Biochemist: One lysine stands out at this site. It sits on a strand of the target, with greasy and aromatic residues close by, and the starting minibinder reaches it with two glutamates. The target is bacterial tryptophan synthase, an enzyme that makes tryptophan. Here are the two chains.

Target, tryptophan synthase: MVKVSYEQKPYRKTMMRMWGAEVFPSPTDRTDAGRAILAQDPNSPGSLGIAISEAVEDAVKSGGHTKYSLGSVLNHVLLHQTIVGLETKKQLEIAGDAPDILIGCVGGGSNFGGFSFPFVSDKAKGRNIRIVAVEPDACPTLTKGPFAYDYGDTAKMAPIAKMYTLGHDFVPAGIHAGGLRYHGMAPQISLLKNEDIIEAVAVPQTKVFNAGIIFAKTEGIIPAPETTHAIGVAIDEALKCKESGEKKTIVFNFSGHGHLDLGAYEAYLDGKIEDFTYPEEKIKESLAKLPKVGE

Starting binder: MTFIKRIFARAEEMAKEVKEEAGFDPDLEIEDIMFIGAYEAEDDGEEPVELVMFVIIIDGRRFMASYDLDTDTVYEIEEVVV

The lysine is the target's Lys162. What else holds the starting pose together?

Structural biologist: The binder's Glu40 hydrogen-bonds to the backbone of Lys162, and its Glu50 forms a salt bridge with the Lys162 side chain. The rest is largely hydrophobic. On the binder's first helix, Phe3, Ile4 and Phe8 lie against the target's helices and the loop residue Ile197. On its first strand, Met34 and Phe35 cover the target's Leu86, Phe117, Pro118 and Val120. Every structure here, and every gain, loss or tie, is computed rather than measured, so whether any of these designs binds is unknown.

Biochemist: Take F3H together with I36V. Phe3, on the helix, touches the target's Leu191, Glu195 and Ile197; Ile36, on the strand, touches Leu79. How does that candidate fare?

Structural biologist: It underperforms the baseline in silico, so the starting design stands. His3 hydrogen-bonds to Glu195 but no longer reaches Leu191 or Ile197, and Val36 only grazes its neighbours. Ile4 also moves off Lys123 and Ala124. A likely reason is that a smaller, more polar ring gives up hydrophobic cover, though two replacements came together.

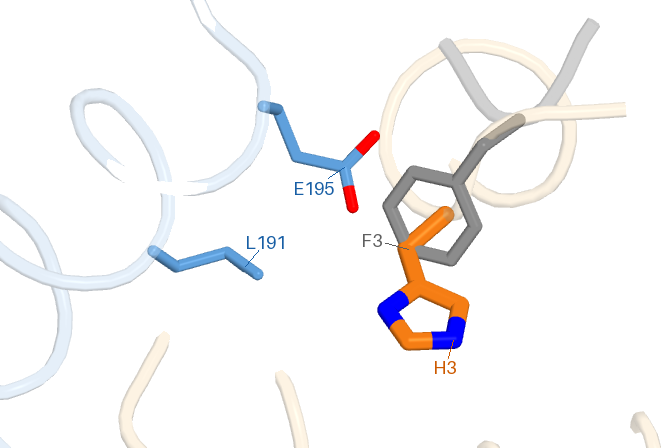
F3H, with the old binder laid onto the new pose: old side chain gray, new one orange, and the target's Leu191 and Glu195 blue. Throughout, dashed lines are the polar contacts of just the one model drawn; the text goes by what most predictions agree on, which may be fewer bonds.

Biochemist: And I36V by itself, with Ile36 again starting from its contact with the target's Leu79?

Structural biologist: That candidate performs on a par with the baseline, which is kept. Val36 still rests on Leu79, presumably because valine is also hydrophobic and only slightly smaller. This makes F3H the likelier source of the previous candidate's loss.

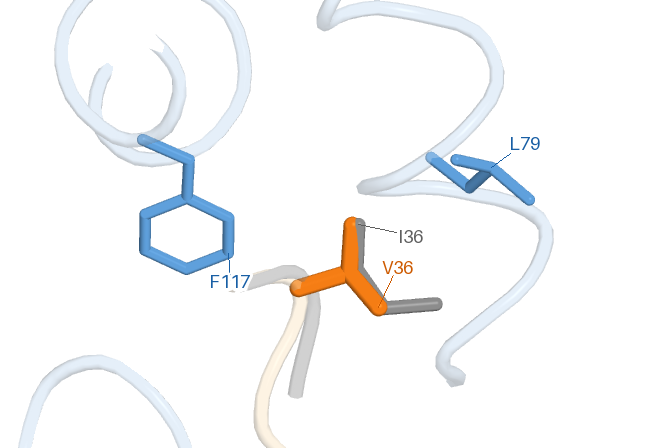
I36V beside the target's Leu79 and Phe117.

Biochemist: Next is M1W. Met1 lies in the loop at the binder's start and makes no lasting contact with the target. What does tryptophan do there?

Structural biologist: It underperforms in silico, and the baseline is unchanged. Trp1 does find the target's Lys123, but the salt bridge between the binder's Glu50 and the target's Lys162 disappears. The lost charge pairing may outweigh the new contact.

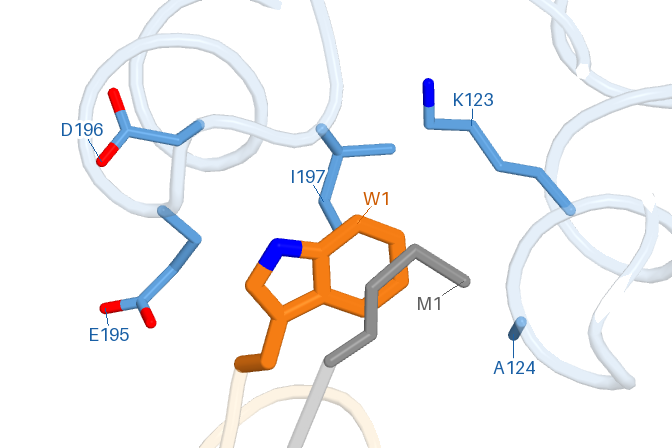
M1W near the target's Lys123, Ala124, Glu195, Asp196 and Ile197.

Biochemist: Now F3R with Y39M. Phe3 has its contacts with the target's Leu191, Glu195 and Ile197, and Tyr39, on the strand, lies against Asn75.

Structural biologist: The baseline outperforms this pair, so neither replacement is carried forward. Arg3 keeps only Glu195, while Met39 leaves Asn75 for Lys162. Ile4 loses Lys123 and Ala124, and Met34 loses Leu86. Arginine's charge suits Glu195 but probably not the hydrophobic surface beside it; how much Y39M contributes can't be told.

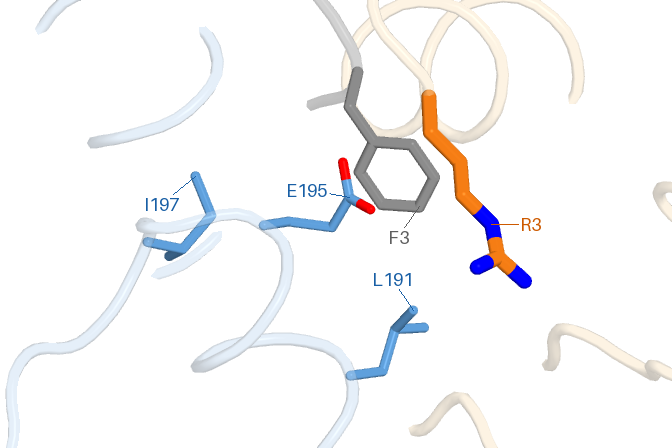
F3R beside the target's Leu191, Glu195 and Ile197.

Biochemist: What about F3L with A38Y? Phe3 starts from the same contacts, and Ala38, on the strand, just brushes the target's Asn75, Pro187, Gln188 and Leu191.

Structural biologist: This candidate also falls short of the baseline in silico, and the starting design remains. Tyr38 gains firm contact with Pro187, Gln188 and Leu191, but the whole pose shifts. Leu3 holds only Glu195, and Ile4 leaves Lys123 and Ala124. One plausible reading is that the bulkier side chain at 38 pushes the binder out of place, but the leucine could share the blame.

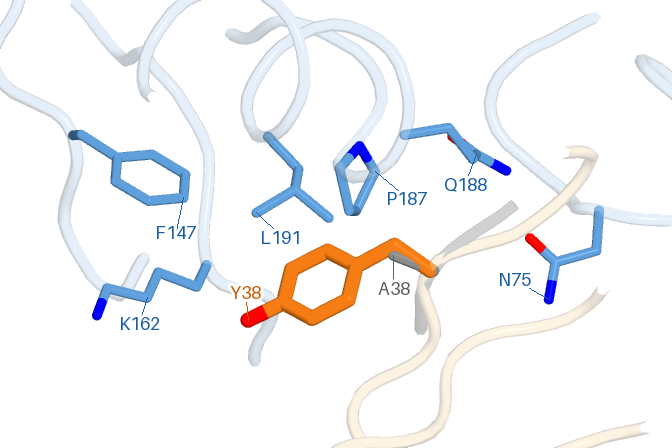
A38Y among the target's Asn75, Phe147, Lys162, Pro187, Gln188 and Leu191.

Biochemist: Then I36A with E40I. Ile36 touches the target's Leu79. Glu40, on the same strand, lies against Ala161 and hydrogen-bonds to the backbone of Lys162.

Structural biologist: This pair outperforms the baseline in silico and becomes the new baseline. Ala36 makes only glancing contact with Asn75, Leu79 and Phe117. Ile40 gives up the glutamate's hydrogen bond and rests on Tyr149 and Lys162. A hydrophobic side chain plausibly suits the tyrosine ring, but the gain belongs to the pair, as neither replacement was tried alone here.

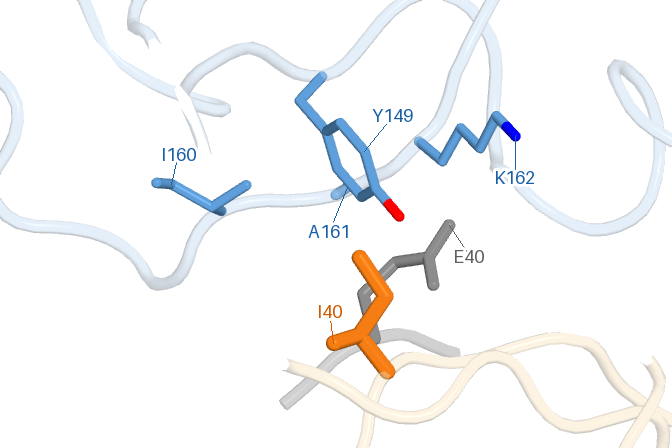
E40I beside the target's Tyr149, Ile160, Ala161 and Lys162.

Biochemist: From that new baseline, I33T comes with A38K. Ile33, on the strand, grazes the target's Ser121. Ala38 now hydrogen-bonds to Asn75 through its own backbone and touches Pro187 and Gln188.

Structural biologist: It underperforms by a wide margin, so the baseline keeps Ile33 and Ala38. Thr33 still only grazes Ser121. Lys38 loses the backbone hydrogen bond, Pro187 and Gln188, and lies against Leu191 instead. A charged side chain is a poor match for leucine, which may be part of the problem, though the two replacements aren't separated.

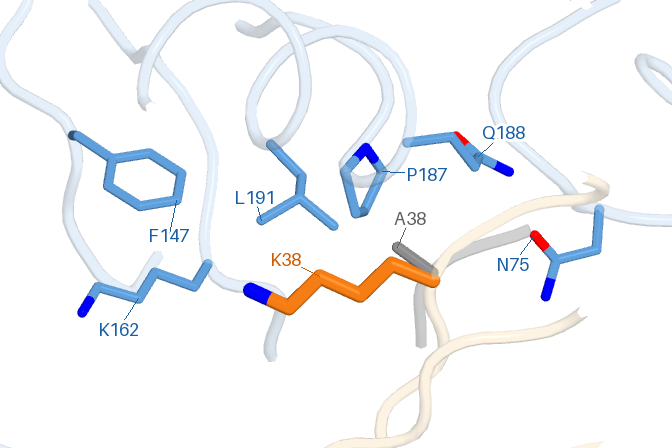
A38K among the target's Asn75, Phe147, Lys162, Pro187, Gln188 and Leu191.

Biochemist: Consider I4L with M53Q. Ile4, on the helix, touches the target's Lys123, Ala124 and Ile197; Met53, on the second strand, touches Asn75.

Structural biologist: The candidate trails the baseline in silico, and the baseline stays. Leu4 keeps the same neighbours, and Gln53 trades its packing for a hydrogen bond to Asn75. The contacts don't explain the loss, and the pair leaves its source open.

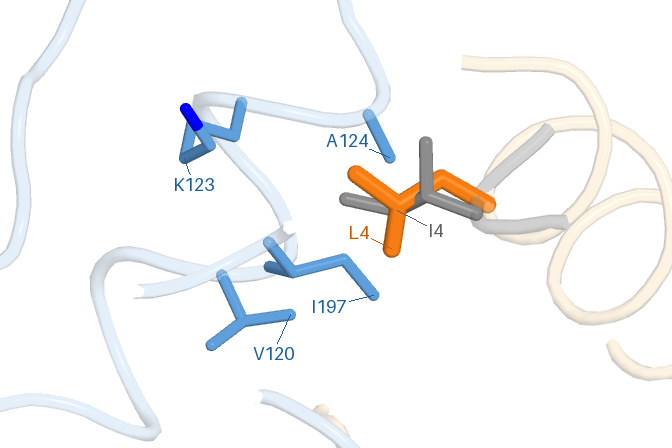
I4L beside the target's Val120, Lys123, Ala124 and Ile197.

Biochemist: How about G37Q with A38F? Gly37 skims the target's Asn75 and Gln188, while Ala38 has its backbone hydrogen bond to Asn75 and its contacts with Pro187 and Gln188.

Structural biologist: It does far worse than the baseline, which is retained. Gln37 lies against Pro187, and Phe38 reaches Phe147, Lys162 and Leu191 but loses the hydrogen bond to Asn75. Pro48 also lets go of Val293. Both new side chains are much larger than the old ones, so crowding is a possible cause.

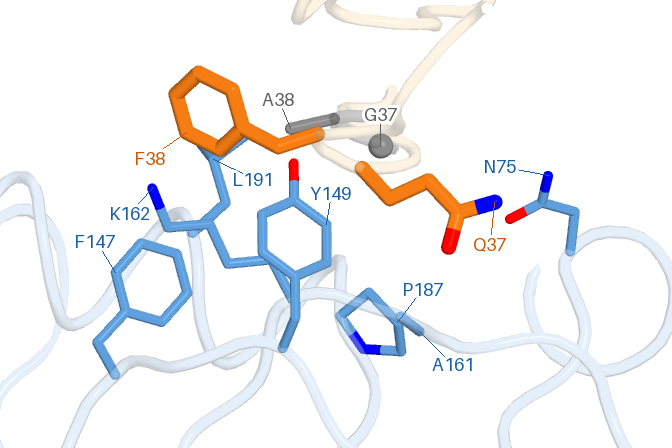
A38F and G37Q, with the old binder laid onto the new pose, near the target's Asn75, Phe147, Tyr149, Ala161, Lys162, Pro187 and Leu191.

Biochemist: And A38M alone, starting from those same Ala38 contacts?

Structural biologist: It underperforms in silico, and alanine stays in the baseline. Met38 keeps the backbone hydrogen bond to Asn75 and the contact with Pro187, swapping Gln188 for Leu191. Phe35 gains Leu191 too. On contacts alone this looks no poorer, so they don't account for the result, but here the larger side chain is the only change.

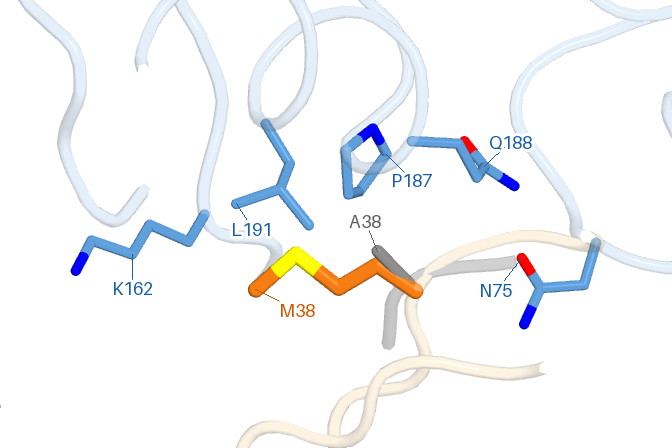
A38M among the target's Asn75, Lys162, Pro187, Gln188 and Leu191.

Biochemist: Does leucine differ? This candidate joins A38L to D32Q. Asp32, on the strand, only skims the target's Leu86, and Ala38 starts as before.

Structural biologist: It falls far below the baseline, so both original residues remain. Gln32 still skims Leu86. Leu38 touches Pro187 and Leu191 but loses the backbone hydrogen bond to Asn75, a loss that may matter. D32Q can't be ruled out as a contributor.

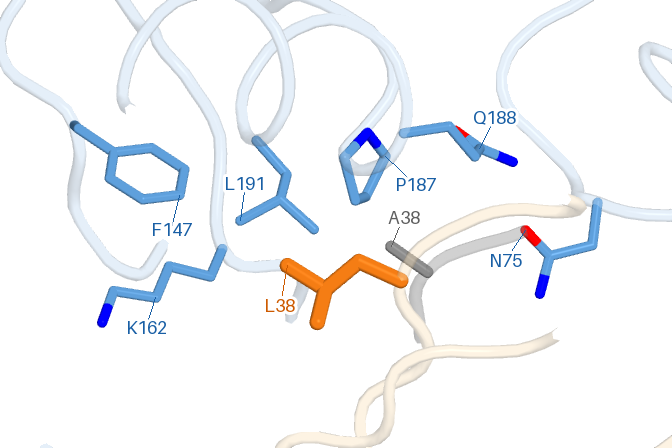
A38L among the target's Asn75, Phe147, Lys162, Pro187, Gln188 and Leu191.

Biochemist: Now I4Q with A36Q. Ile4 touches the target's Lys123, Ala124 and Ile197, and Ala36 grazes Asn75, Leu79 and Phe117.

Structural biologist: The baseline outperforms it and is kept. Gln4 loses Lys123. Gln36 rests on Leu79 and hydrogen-bonds to Thr82, but Met34 loses Thr82 and Pro118. Putting polar side chains against a largely hydrophobic surface is a reasonable suspect, with the blame undivided between the two.

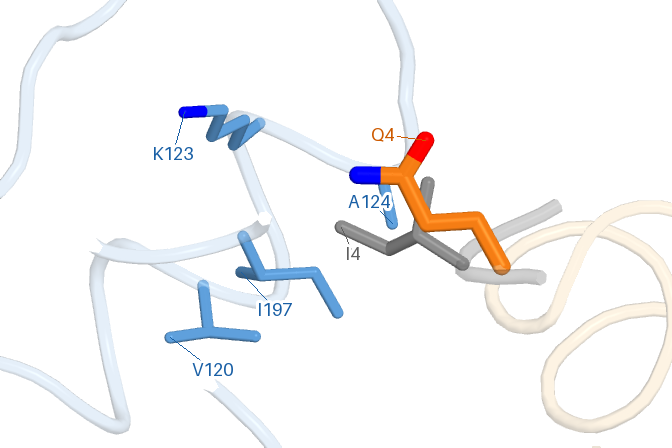
I4Q beside the target's Val120, Lys123, Ala124 and Ile197.

Biochemist: F35Q comes alone. Phe35, on the strand, touches the target's Phe117, Val120 and Leu192.

Structural biologist: It underperforms heavily in silico, and the baseline keeps its phenylalanine. Gln35 holds Leu192 but loses Phe117 and Val120. The likely reason is that a polar side chain can't replace an aromatic one among hydrophobic neighbours.

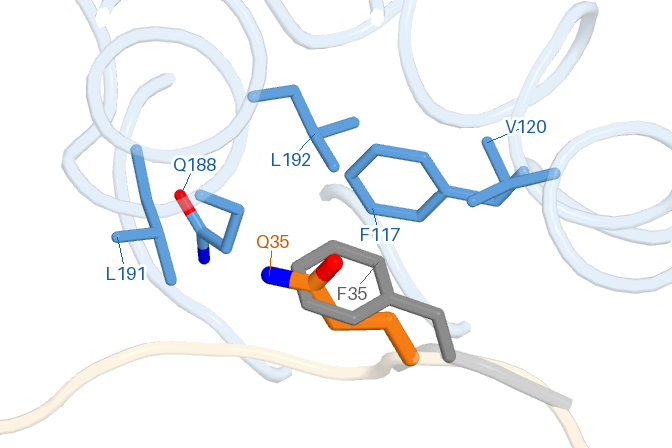
F35Q near the target's Phe117, Val120, Gln188, Leu191 and Leu192.

Biochemist: F3K also comes alone, with Phe3 touching the target's Leu191, Glu195 and Ile197. Could lysine exploit that glutamate?

Structural biologist: The prediction is much worse than the baseline, so Phe3 stays. Lys3 remains against Glu195, and its backbone hydrogen-bonds there, but Leu191 and Ile197 are lost. Ile4 also leaves Lys123 and Ala124. A charge opposite Glu195 apparently doesn't repay the lost hydrophobic contact.

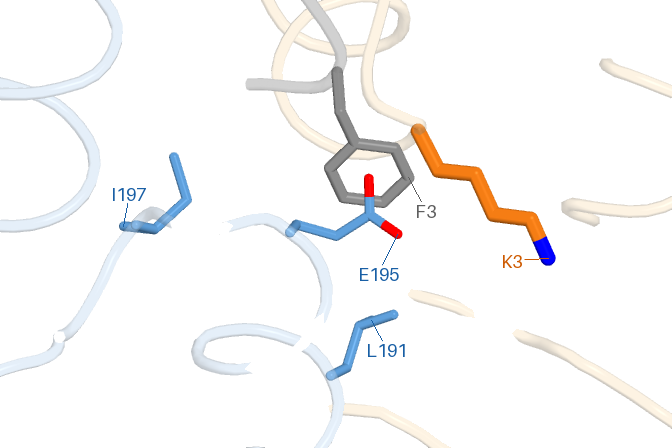
F3K beside the target's Leu191, Glu195 and Ile197.

Biochemist: Next, L69Y. Leu69 is in a loop and makes no lasting contact with the target.

Structural biologist: This candidate outperforms the baseline in silico and replaces it. Tyr69 lies against Leu191, and Ile4 gains Val120. In exchange, Pro48 loses Val293 and Glu50 loses its hydrogen bond to Tyr149. The larger aromatic side chain probably helps by covering Leu191.

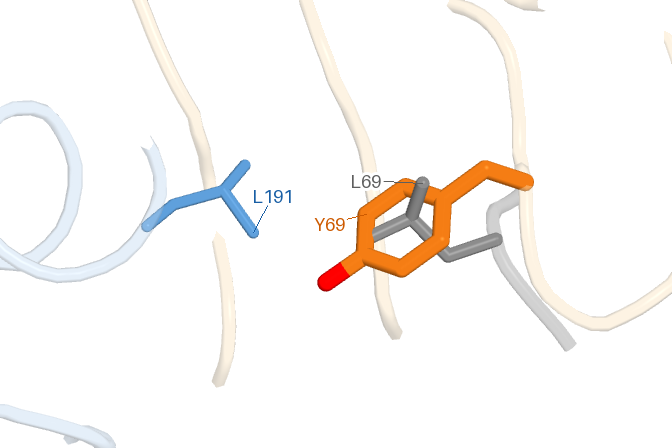
L69Y beside the target's Leu191.

Biochemist: On this newer baseline, I4L joins A38M. Ile4 touches the target's Val120, Lys123, Ala124 and Ile197; Ala38 hydrogen-bonds to Asn75 through its backbone and touches Gln188.

Structural biologist: It falls well short, and the baseline holds. Leu4 loses Val120. Met38 keeps the hydrogen bond and adds Pro187 and Leu191, but Ile40 loses its backbone hydrogen bond with Lys162. That lost bond may contribute; the pair doesn't show which replacement is responsible.

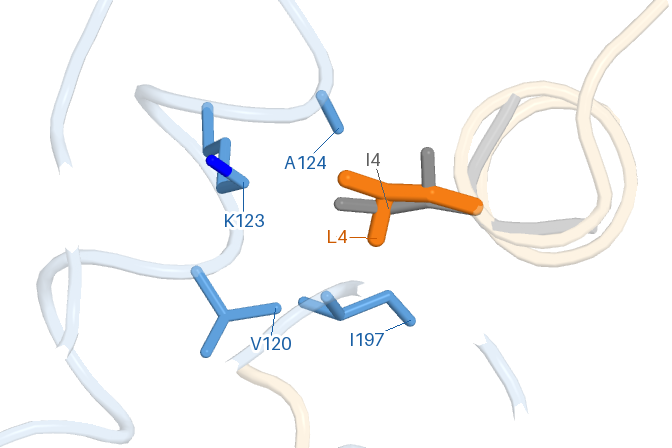
I4L beside the target's Val120, Lys123, Ala124 and Ile197.

Biochemist: So which design finishes as the overall best?

Structural biologist: The one carrying I36A, E40I and L69Y, which is predicted to be far better than the starting design.

Final binder: MTFIKRIFARAEEMAKEVKEEAGFDPDLEIEDIMFAGAYIAEDDGEEPVELVMFVIIIDGRRFMASYDYDTDTVYEIEEVVV

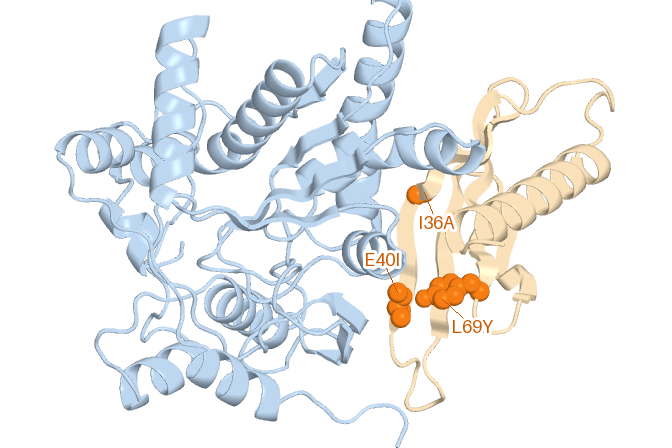
The whole final complex, target pale blue and binder pale orange, with the side chains that differ from the start as orange spheres.

Biochemist: What does this target want from a binder, then?

Structural biologist: The predictions favor a hydrophobic core with large aromatics at binder positions 3 and 35. Phe3 covers the target's Leu191 beside Glu195, and lysine there is costly even alone. Phe35 covers Phe117, Val120 and Leu192, and glutamine there is just as poorly tolerated. Ile4 is worth keeping against Val120, Lys123, Ala124 and Ile197, although its leucine and glutamine versions were tried only alongside other replacements.

Biochemist: And along the strand and loops?

Structural biologist: Position 38 favors a small residue: methionine alone does worse, and the other larger side chains lose in pairs. Position 36 accepts valine, and alanine there belongs to a favorable pair with isoleucine at 40, which meets Lys162. Tyrosine at 69 is favored on its own, against Leu191. What to avoid is charge or polarity in the hydrophobic core, bulk at 38, and trusting a new contact by itself: Trp1 gains one, and the candidate still does worse.